Scientist: The target is a YbgC/YbaW family acyl-CoA thioester hydrolase from Campylobacter: MRDFIYRVIIPPQAIDMHGHMNNVYYFTLMQEAAFAHSAAVGDTVEAQYKRGEIWLIRKNEAKYIKSAKLMDEIEIHTYTQTEGKATSCRYFEFKKDGELIATGKTEFVYIDLKTNRPKAIPAEIIALYS

The starting nanobody, numbered sequentially, is: QVKLEESGGGLVQAGGSLRLSCAASERTFGRYPMAWFRQAPGAEREFVAVIHWFEDFAYYADSVKGRFTISRDNAKVTVYLQMNNLKREDTAVYFCAVDLLNSLGLDPNEFDYWGQGTQVTVSS

Folding the sequences together gives this model.
């Protein structure tokens, strides 16, 4: 399953003093959407730890186009792309009523937990997100 | 000023139990992985347990699996470590830590804030 949609209603704790969603909260939602996609394909954080592996997050980026407000219904459209033997990027589009309001990107390194070093992403793991 | 404050350490006989607490002064820490590490005299800090907010999932070092339980109270932003059937090898300073980058790694370098530690001493 390559493409995933995560739906959320913006809660009070996400709102800053100006009445808009805090820019930092976009990173929280990116992580929630990524975890939900991973769970949907059977690659949960728990499953990764049991394999002795982890998708280590190295970088998060966000671009803000329009603000979001309390109780807004947001769709987060997300997918991953393998970049190298041990690296992948996840892309995010935040949409309110079909309109793009923000984008995001997370860079991952696939890590062997015993050595704490990069390792090649197993083909069966790549296939889960295809 | 942001603080992680551990409590609940002390002297206990082998086979006994202790419950450690780690209170965070920053409410947003409840959205990040929080972990316990320990350091025996002359040793490096070693991973003990971690709890994740999204999956409400806990993971343990092999040496403590089945004996220790990590839990959290999100309302108080407090993480607990229930330590049962304590062994002499569990003697260490126990540190609470938070992974603000959400890197999900278990190496000490992946954790950004640390408490001052609480001593646990297990006598024979």
């Amino acid at each position: 399953m390559r493409d995933f949609i995560y739906r959320v209603i913006i809660p009070p704790q996400a709102i800053d003093m100006h009445g808009h969603m805090n820019n930092v909260y976009y990173f929280t939602l990116m992580q929630e959407a990524a975890f939900a996609h991973s769970a949907a394909v059977g690659d949960t954080v728990e499953a990764q730890y049991k394999r002795g592996e982890i998708w280590l997050i190295r970088k998060n980026e966000a671009k803000y186009i329009k603000s979001a407000k309390l109780m807004d219904e947001i769709e987060i459209h997300t997918y991953t792309q393998t970049e190298g033997k041990a690296t992948s990027c996840r892309y995010f589009e935040f949409k309110k009523d079909g309109e793009l309001i923000a984008t995001g990107k997370t860079e991952f390194v696939y890590i062997d937990l015993k050595t704490n070093r990069p390792k090649a992403i197993p083909a069966e793991i790549i296939a889960l997100y295809s | 000023q942001v603080k992680l404050e551990e409590s609940g350490g002390g002297l206990v006989q082998a086979g006994g139990s202790l419950r450690l607490s780690c209170a965070a002064s920053e409410r947003t820490f409840g959205r990040y992985p929080m972990a316990w590490f320990r350091q025996a005299p002359g040793a490096e800090r070693e991973f003990v347990a971690v709890i994740h907010w999204f999956e409400d999932f806990a993971y343990y070092a092999d040496s403590v699996k089945g004996r220790f339980t990590i839990s959290r109270d999100n309302a108080k932003v407090t993480v607990y470590l229930q330590m049962n059937n304590l062994k002499r090898e569990d003697t260490a300073v126990y540190f609470c830590a938070v992974d603000l980058l959400n890197s999900l790694g278990l190496d000490p370098n992946e954790f950004d804030y640390w408490g001052q530690g609480t001593q646990v001493t297990v006598s024979s």

Colleague: All structures and outcomes here are computed, so experiments might show something different.

Scientist: The first candidate changes the nanobody's arginine 31 to isoleucine, glutamate 55 to glycine and serine 103 to glycine. Arg31 grazes target Tyr25 and Thr28, while Glu55 and Ser103 hydrogen-bond to the backbones of target Val45 and Ile57, respectively. Is this predicted to improve binding?

Colleague: No, predicted binding is much worse, with no reliable pose. Two added glycines may loosen the loops, but no change is tested alone.

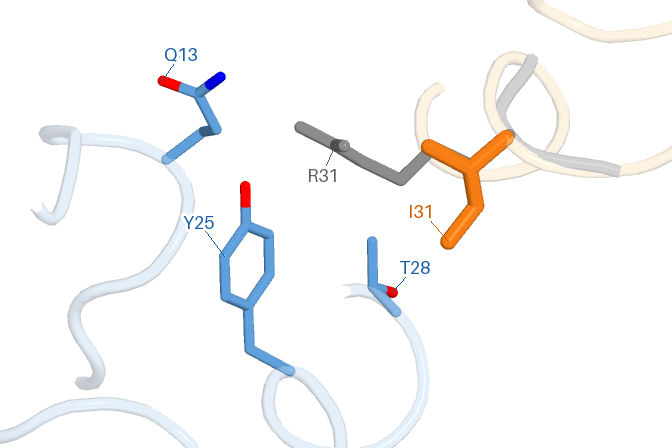
Arginine 31 to isoleucine, overlaid on the earlier pose near target Gln13, Tyr25 and Thr28, with the old side chain gray, the new one orange and target residues blue. Dashes in these pictures mark polar contacts in a single prediction; the text counts only contacts that most of the models share.

Scientist: Take aspartate 99 to asparagine, in CDR3, where Asp99 has no lasting target contact. Would it outcompete the start?

Colleague: Yes, by a wide predicted margin, making it the incumbent. Asn99 makes no lasting contact either. Elsewhere, binder His52 gains target Val45 and binder Tyr59 gains target Leu113, while some hydrogen bonds shift. Removing the charge may help CDR3 settle, though the contacts don't explain the gain.

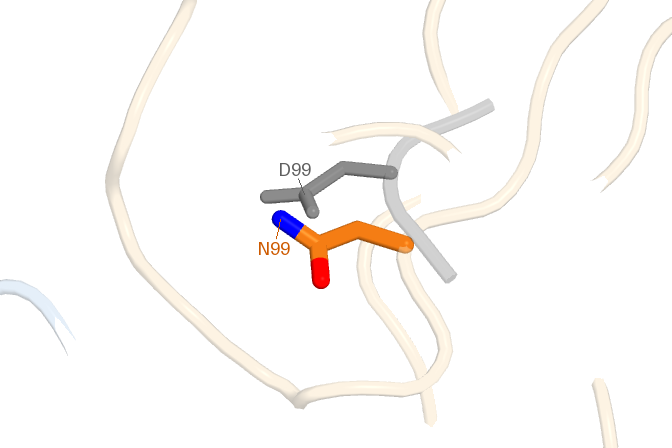
Aspartate 99 to asparagine, with no target residue close enough to draw.

Scientist: Consider glutamate 55 to aspartate, phenylalanine 57 to leucine and tyrosine 59 to phenylalanine, all in CDR2. Glu55 bonds to the backbone of target Val45 and Glu46, and both rings lie against target Tyr49. What is your estimate?

Colleague: It is predicted to impair binding severely, and no dependable pose emerges. Aspartate may fall short of that backbone, and leucine lacks a flat face for Tyr49.

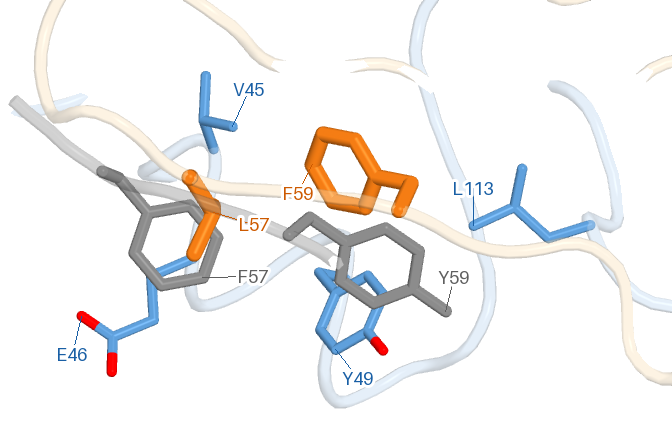
Phenylalanine 57 to leucine and tyrosine 59 to phenylalanine, near target Val45, Glu46, Tyr49 and Leu113.

Scientist: Try threonine 28 to lysine, tyrosine 32 to arginine, glutamate 55 to glutamine and leucine 101 to isoleucine. Binder Thr28 has no stable contact, Tyr32 brushes the target's Thr28, Leu101 brushes target Ile57 and Asn60, and Glu55 bonds near target Glu46. Does modelled binding improve?

Colleague: No, it is predicted to be far worse, with the placement uncertain. Glutamine should relieve repulsion from Glu46, but may accept backbone hydrogen bonds less well. The other changes could also be responsible.

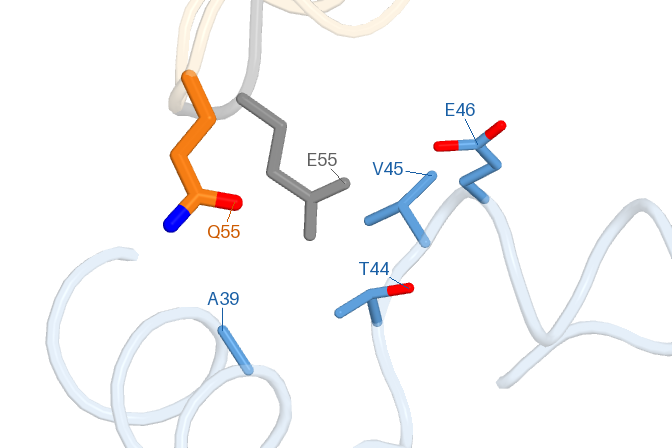
Glutamate 55 to glutamine, near target Thr44, Val45 and Glu46.

Scientist: Would tyrosine 32 to threonine, glutamate 55 to asparagine and leucine 106 to proline beat the incumbent? Tyr32 skims target Thr28, Glu55 holds the target backbone, and Leu106 rests on target Tyr49 and Leu113.

Colleague: No, it would plausibly lose heavily, and no convincing complex is modelled. Asparagine gives up both reach and charge, and proline may distort CDR3.

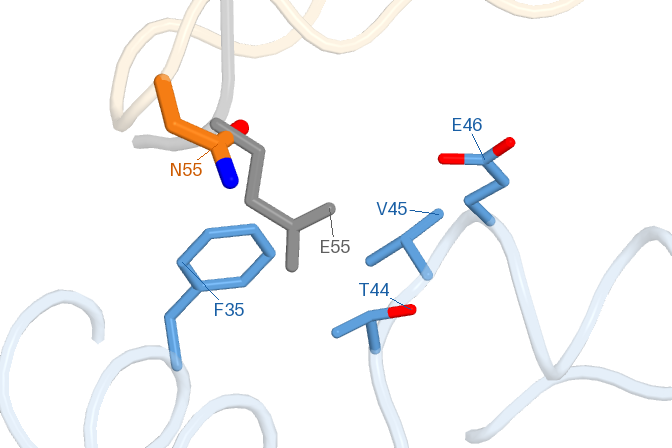
Glutamate 55 to asparagine, near target Phe35, Thr44, Val45 and Glu46.

Scientist: Estimate the effect of phenylalanine 57 to tryptophan. Phe57 sits against target Glu46 and Tyr49.

Colleague: It is expected to impair binding greatly, leaving no trustworthy pose. This change stands alone, so being aromatic is evidently not enough. The larger ring probably fits poorly beside that helix.

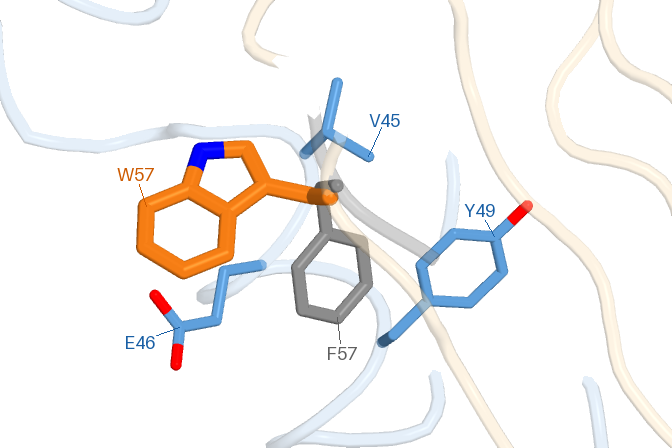
Phenylalanine 57 to tryptophan, near target Val45, Glu46 and Tyr49.

Scientist: Take arginine 31 to isoleucine, asparagine 102 to phenylalanine, leucine 104 to proline and leucine 106 to valine. Arg31 forms a salt bridge with target Glu32, Asn102 bonds through its backbone to target Gln31, and both leucines touch target Tyr49. Does this help?

Colleague: No, modelled binding is much worse, without a settled pose. Isoleucine cannot form the salt bridge, and proline restricts the CDR3 backbone. Either could contribute.

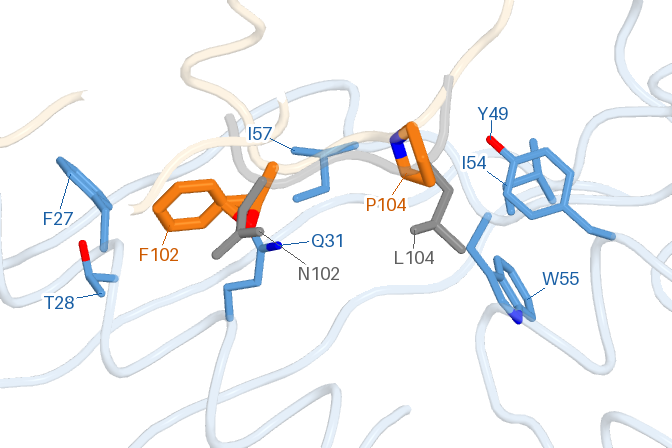
Leucine 104 to proline and asparagine 102 to phenylalanine, near target Gln31, Tyr49, Ile54 and Ile57.

Scientist: What about tryptophan 53 to valine, phenylalanine 54 to arginine, serine 103 to threonine and glutamate 110 to leucine? Both rings meet target Phe35, Ser103 bonds to target Ile57's backbone, and Glu110 lies on target Leu56. Would this outcompete the incumbent?

Colleague: No, it is expected to lose badly, with no reliable placement. One suspect is Arg54, which would bring a charge to the nonpolar patch at target Phe35 and Ala36.

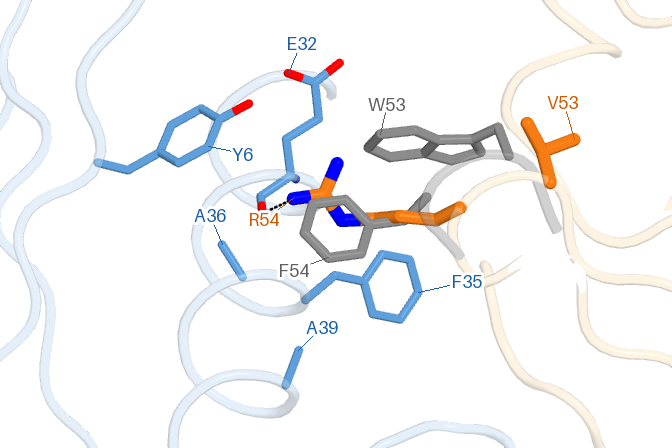
Phenylalanine 54 to arginine and tryptophan 53 to valine, near target Glu32, Phe35 and Ala36.

Scientist: Estimate histidine 52 to phenylalanine, tryptophan 53 to histidine and leucine 100 to glycine. His52 touches target Val45, Trp53 covers target Glu32 and Phe35, and Leu100 has no persistent contact.

Colleague: It is predicted to improve binding, and becomes the incumbent. Phe52 reaches both Val45 and target Tyr49, while His53 and Gly100 make no stable contacts. Binder Arg31 also gains a hydrogen bond to target Tyr25. A less polar ring may suit position 52, though the credit cannot be divided.

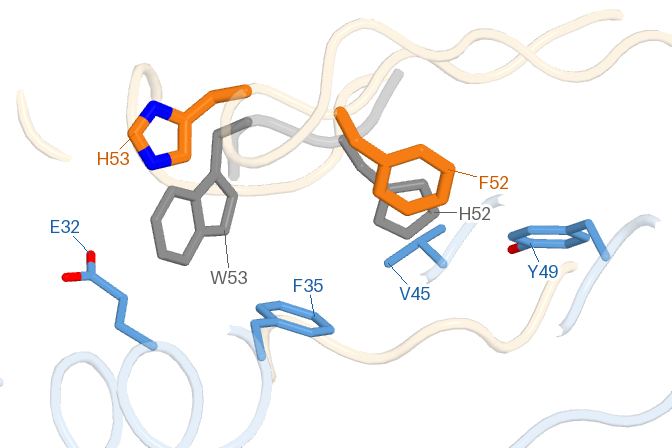
Histidine 52 to phenylalanine and tryptophan 53 to histidine, near target Glu32, Phe35, Val45 and Tyr49.

Scientist: Now phenylalanine 52 to tyrosine, phenylalanine 57 to tryptophan, asparagine 102 to arginine and leucine 104 to isoleucine. Phe52, Phe57 and Leu104 surround target Val45 and Tyr49, and Asn102 meets target Gln31 and Phe35. Is computed binding better?

Colleague: No, it is predicted to be far worse, and the pose is unresolved. Trp57 is damaging alone, so this says little about the others.

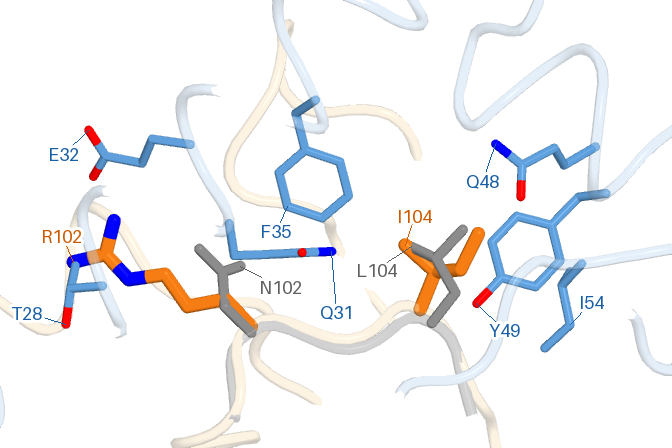
Leucine 104 to isoleucine and asparagine 102 to arginine, overlaid on the earlier pose near target Gln31, Phe35, Tyr49 and Ile54.

Scientist: Would arginine 31 to isoleucine with phenylalanine 52 to histidine win? Arg31 bonds to target Tyr25 and Glu32, and Phe52 contacts target Val45 and Tyr49.

Colleague: No, on the predictions it would plausibly lose. His52 keeps both contacts and adds a hydrogen bond to Tyr49, but Ile31 only skims target Tyr25, Thr28 and Glu32. Losing arginine's salt bridge and hydrogen bond is a reasonable explanation, although histidine may share the cost.

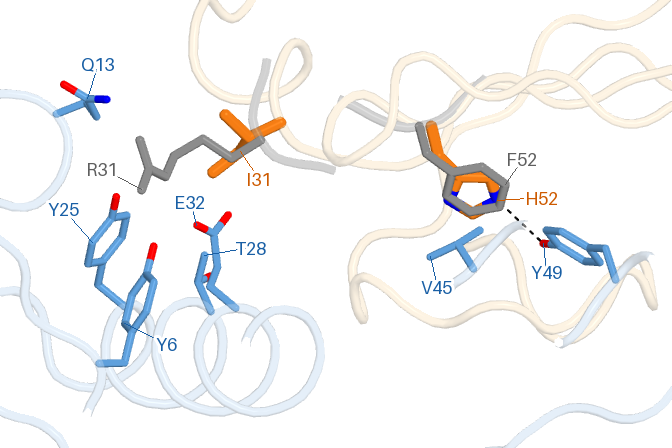
Arginine 31 to isoleucine and phenylalanine 52 to histidine, near target Tyr25, Glu32, Val45 and Tyr49.

Scientist: Estimate phenylalanine 54 to leucine, phenylalanine 57 to histidine and tyrosine 59 to leucine. Phe54 leans on target Phe35, and the other two on target Tyr49.

Colleague: It is predicted to impair binding sharply, with no credible pose. Two rings vanish and another turns polar, probably weakening the packing on those target aromatics.

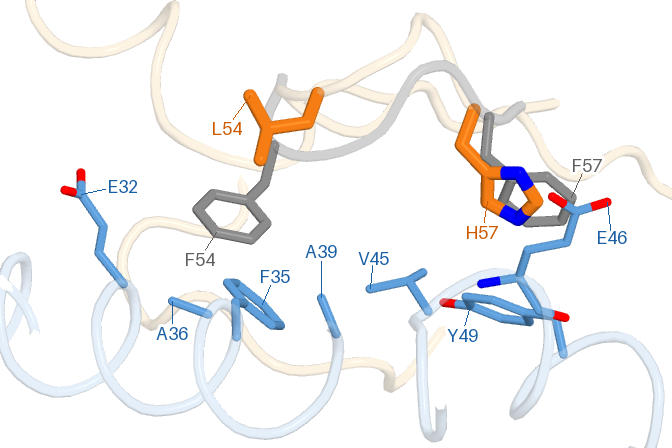
Phenylalanine 57 to histidine and phenylalanine 54 to leucine, overlaid on the earlier pose near target Phe35, Val45, Glu46 and Tyr49.

Scientist: Are phenylalanine 52 to histidine, asparagine 102 to phenylalanine and leucine 106 to proline expected to improve binding? Phe52 and Leu106 touch target Tyr49, and Asn102 sits against target Gln31 and Phe35.

Colleague: No, computed binding is much worse, and no firm pose appears. Earlier designs dock with His52, so I suspect bulk at 102 or proline at 106.

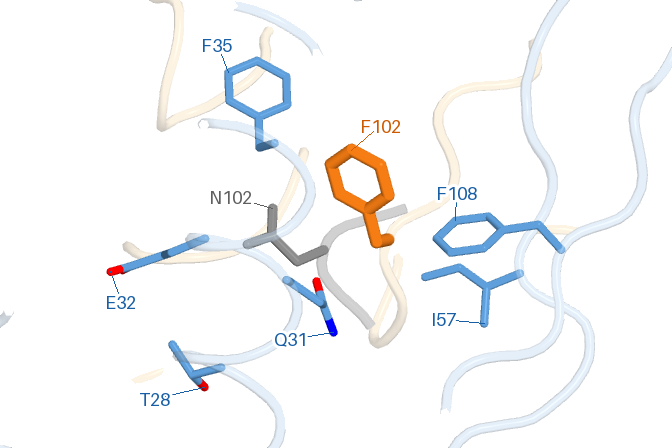
Asparagine 102 to phenylalanine, near target Thr28, Gln31, Glu32 and Phe35.

Scientist: Consider glycine 30 to serine, phenylalanine 52 to tyrosine, histidine 53 to glycine and aspartate 56 to asparagine. Only Phe52 has lasting contacts, with target Val45 and Tyr49. Would this outcompete the incumbent?

Colleague: Yes, the predictions suggest it would, so it takes over. Tyr52 keeps that packing and hydrogen-bonds to Tyr49. Ser30 grazes target Gln13, while Gly53 and Asn56 make no stable contact. Tyrosine may combine phenylalanine's packing with histidine's bonding, though its effect isn't isolated.

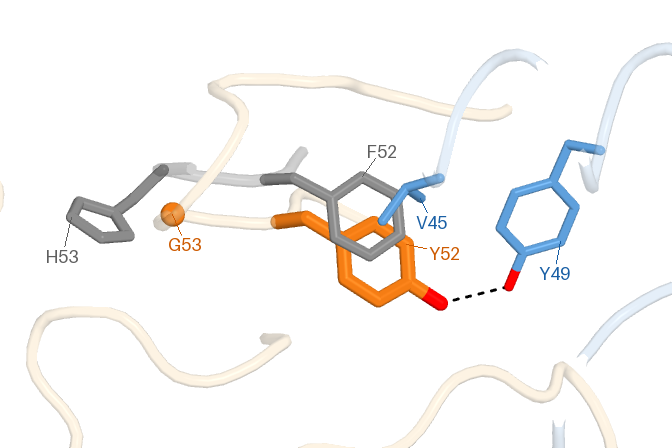
Phenylalanine 52 to tyrosine and histidine 53 to glycine, near target Val45 and Tyr49.

Scientist: Estimate serine 30 to glycine with leucine 104 to glycine. Ser30 brushes target Gln13, and Leu104 nestles among target Phe35, Val45, Gln48, Tyr49 and Ile54.

Colleague: It is expected to improve binding, and both changes are kept. Gly30 has no stable contact, and Gly104 only skims target Tyr49, Ile54 and Leu56. However, binder Val50 now reaches Tyr49, Tyr52 reaches Phe35, and Phe54 reaches target Tyr6. Removing leucine may let CDR2 settle closer, which proline or isoleucine would hardly allow.

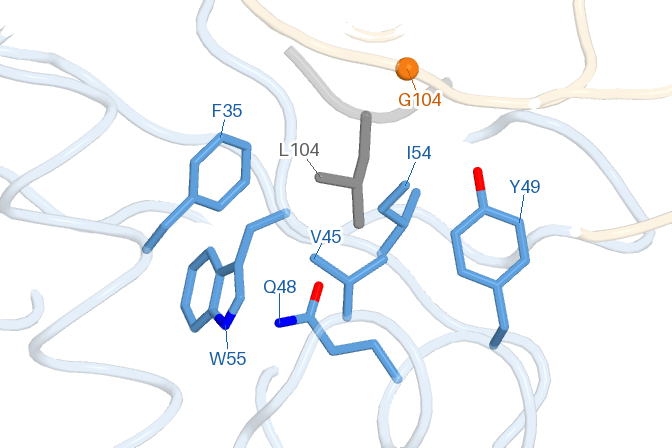
Leucine 104 to glycine, near target Phe35, Val45, Tyr49 and Ile54.

Scientist: Which design is best overall?

Colleague: That one, which has a confidently modelled interface and is predicted to bind far better than the start. It carries Tyr52, Gly53, Asn56, Asn99, Gly100 and Gly104: QVKLEESGGGLVQAGGSLRLSCAASERTFGRYPMAWFRQAPGAEREFVAVIYGFENFAYYADSVKGRFTISRDNAKVTVYLQMNNLKREDTAVYFCAVNGLNSGGLDPNEFDYWGQGTQVTVSS

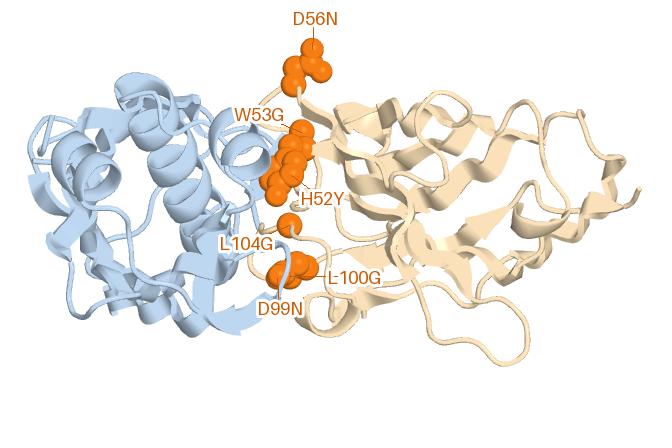
The final complex, with the target pale blue, the binder pale orange and side chains that differ from the start as orange spheres.

Scientist: What does this target want from a binder?

Colleague: The predictions favor aromatic CDR2 side chains against the target's helices: Tyr52, Phe57 and Tyr59 around target Tyr49, and Phe54 on target Phe35. Binder Glu55 supplies a long acceptor for the backbone of target Val45 and Glu46. Salt bridges join binder Arg31 to target Glu32 and binder Glu110 to target Arg58. In CDR3, the predictions favor neutral Asn99, a small polar Asn102 at target Gln31, glycine at 104 and leucine at 106 against target Leu113.

The clearest thing to avoid is tryptophan at 57. Replacing Arg31 or Glu55, removing the rings at 54, 57 or 59, enlarging 102, or putting proline at 104 or 106 also looks unfavorable, though those changes only appear in combinations.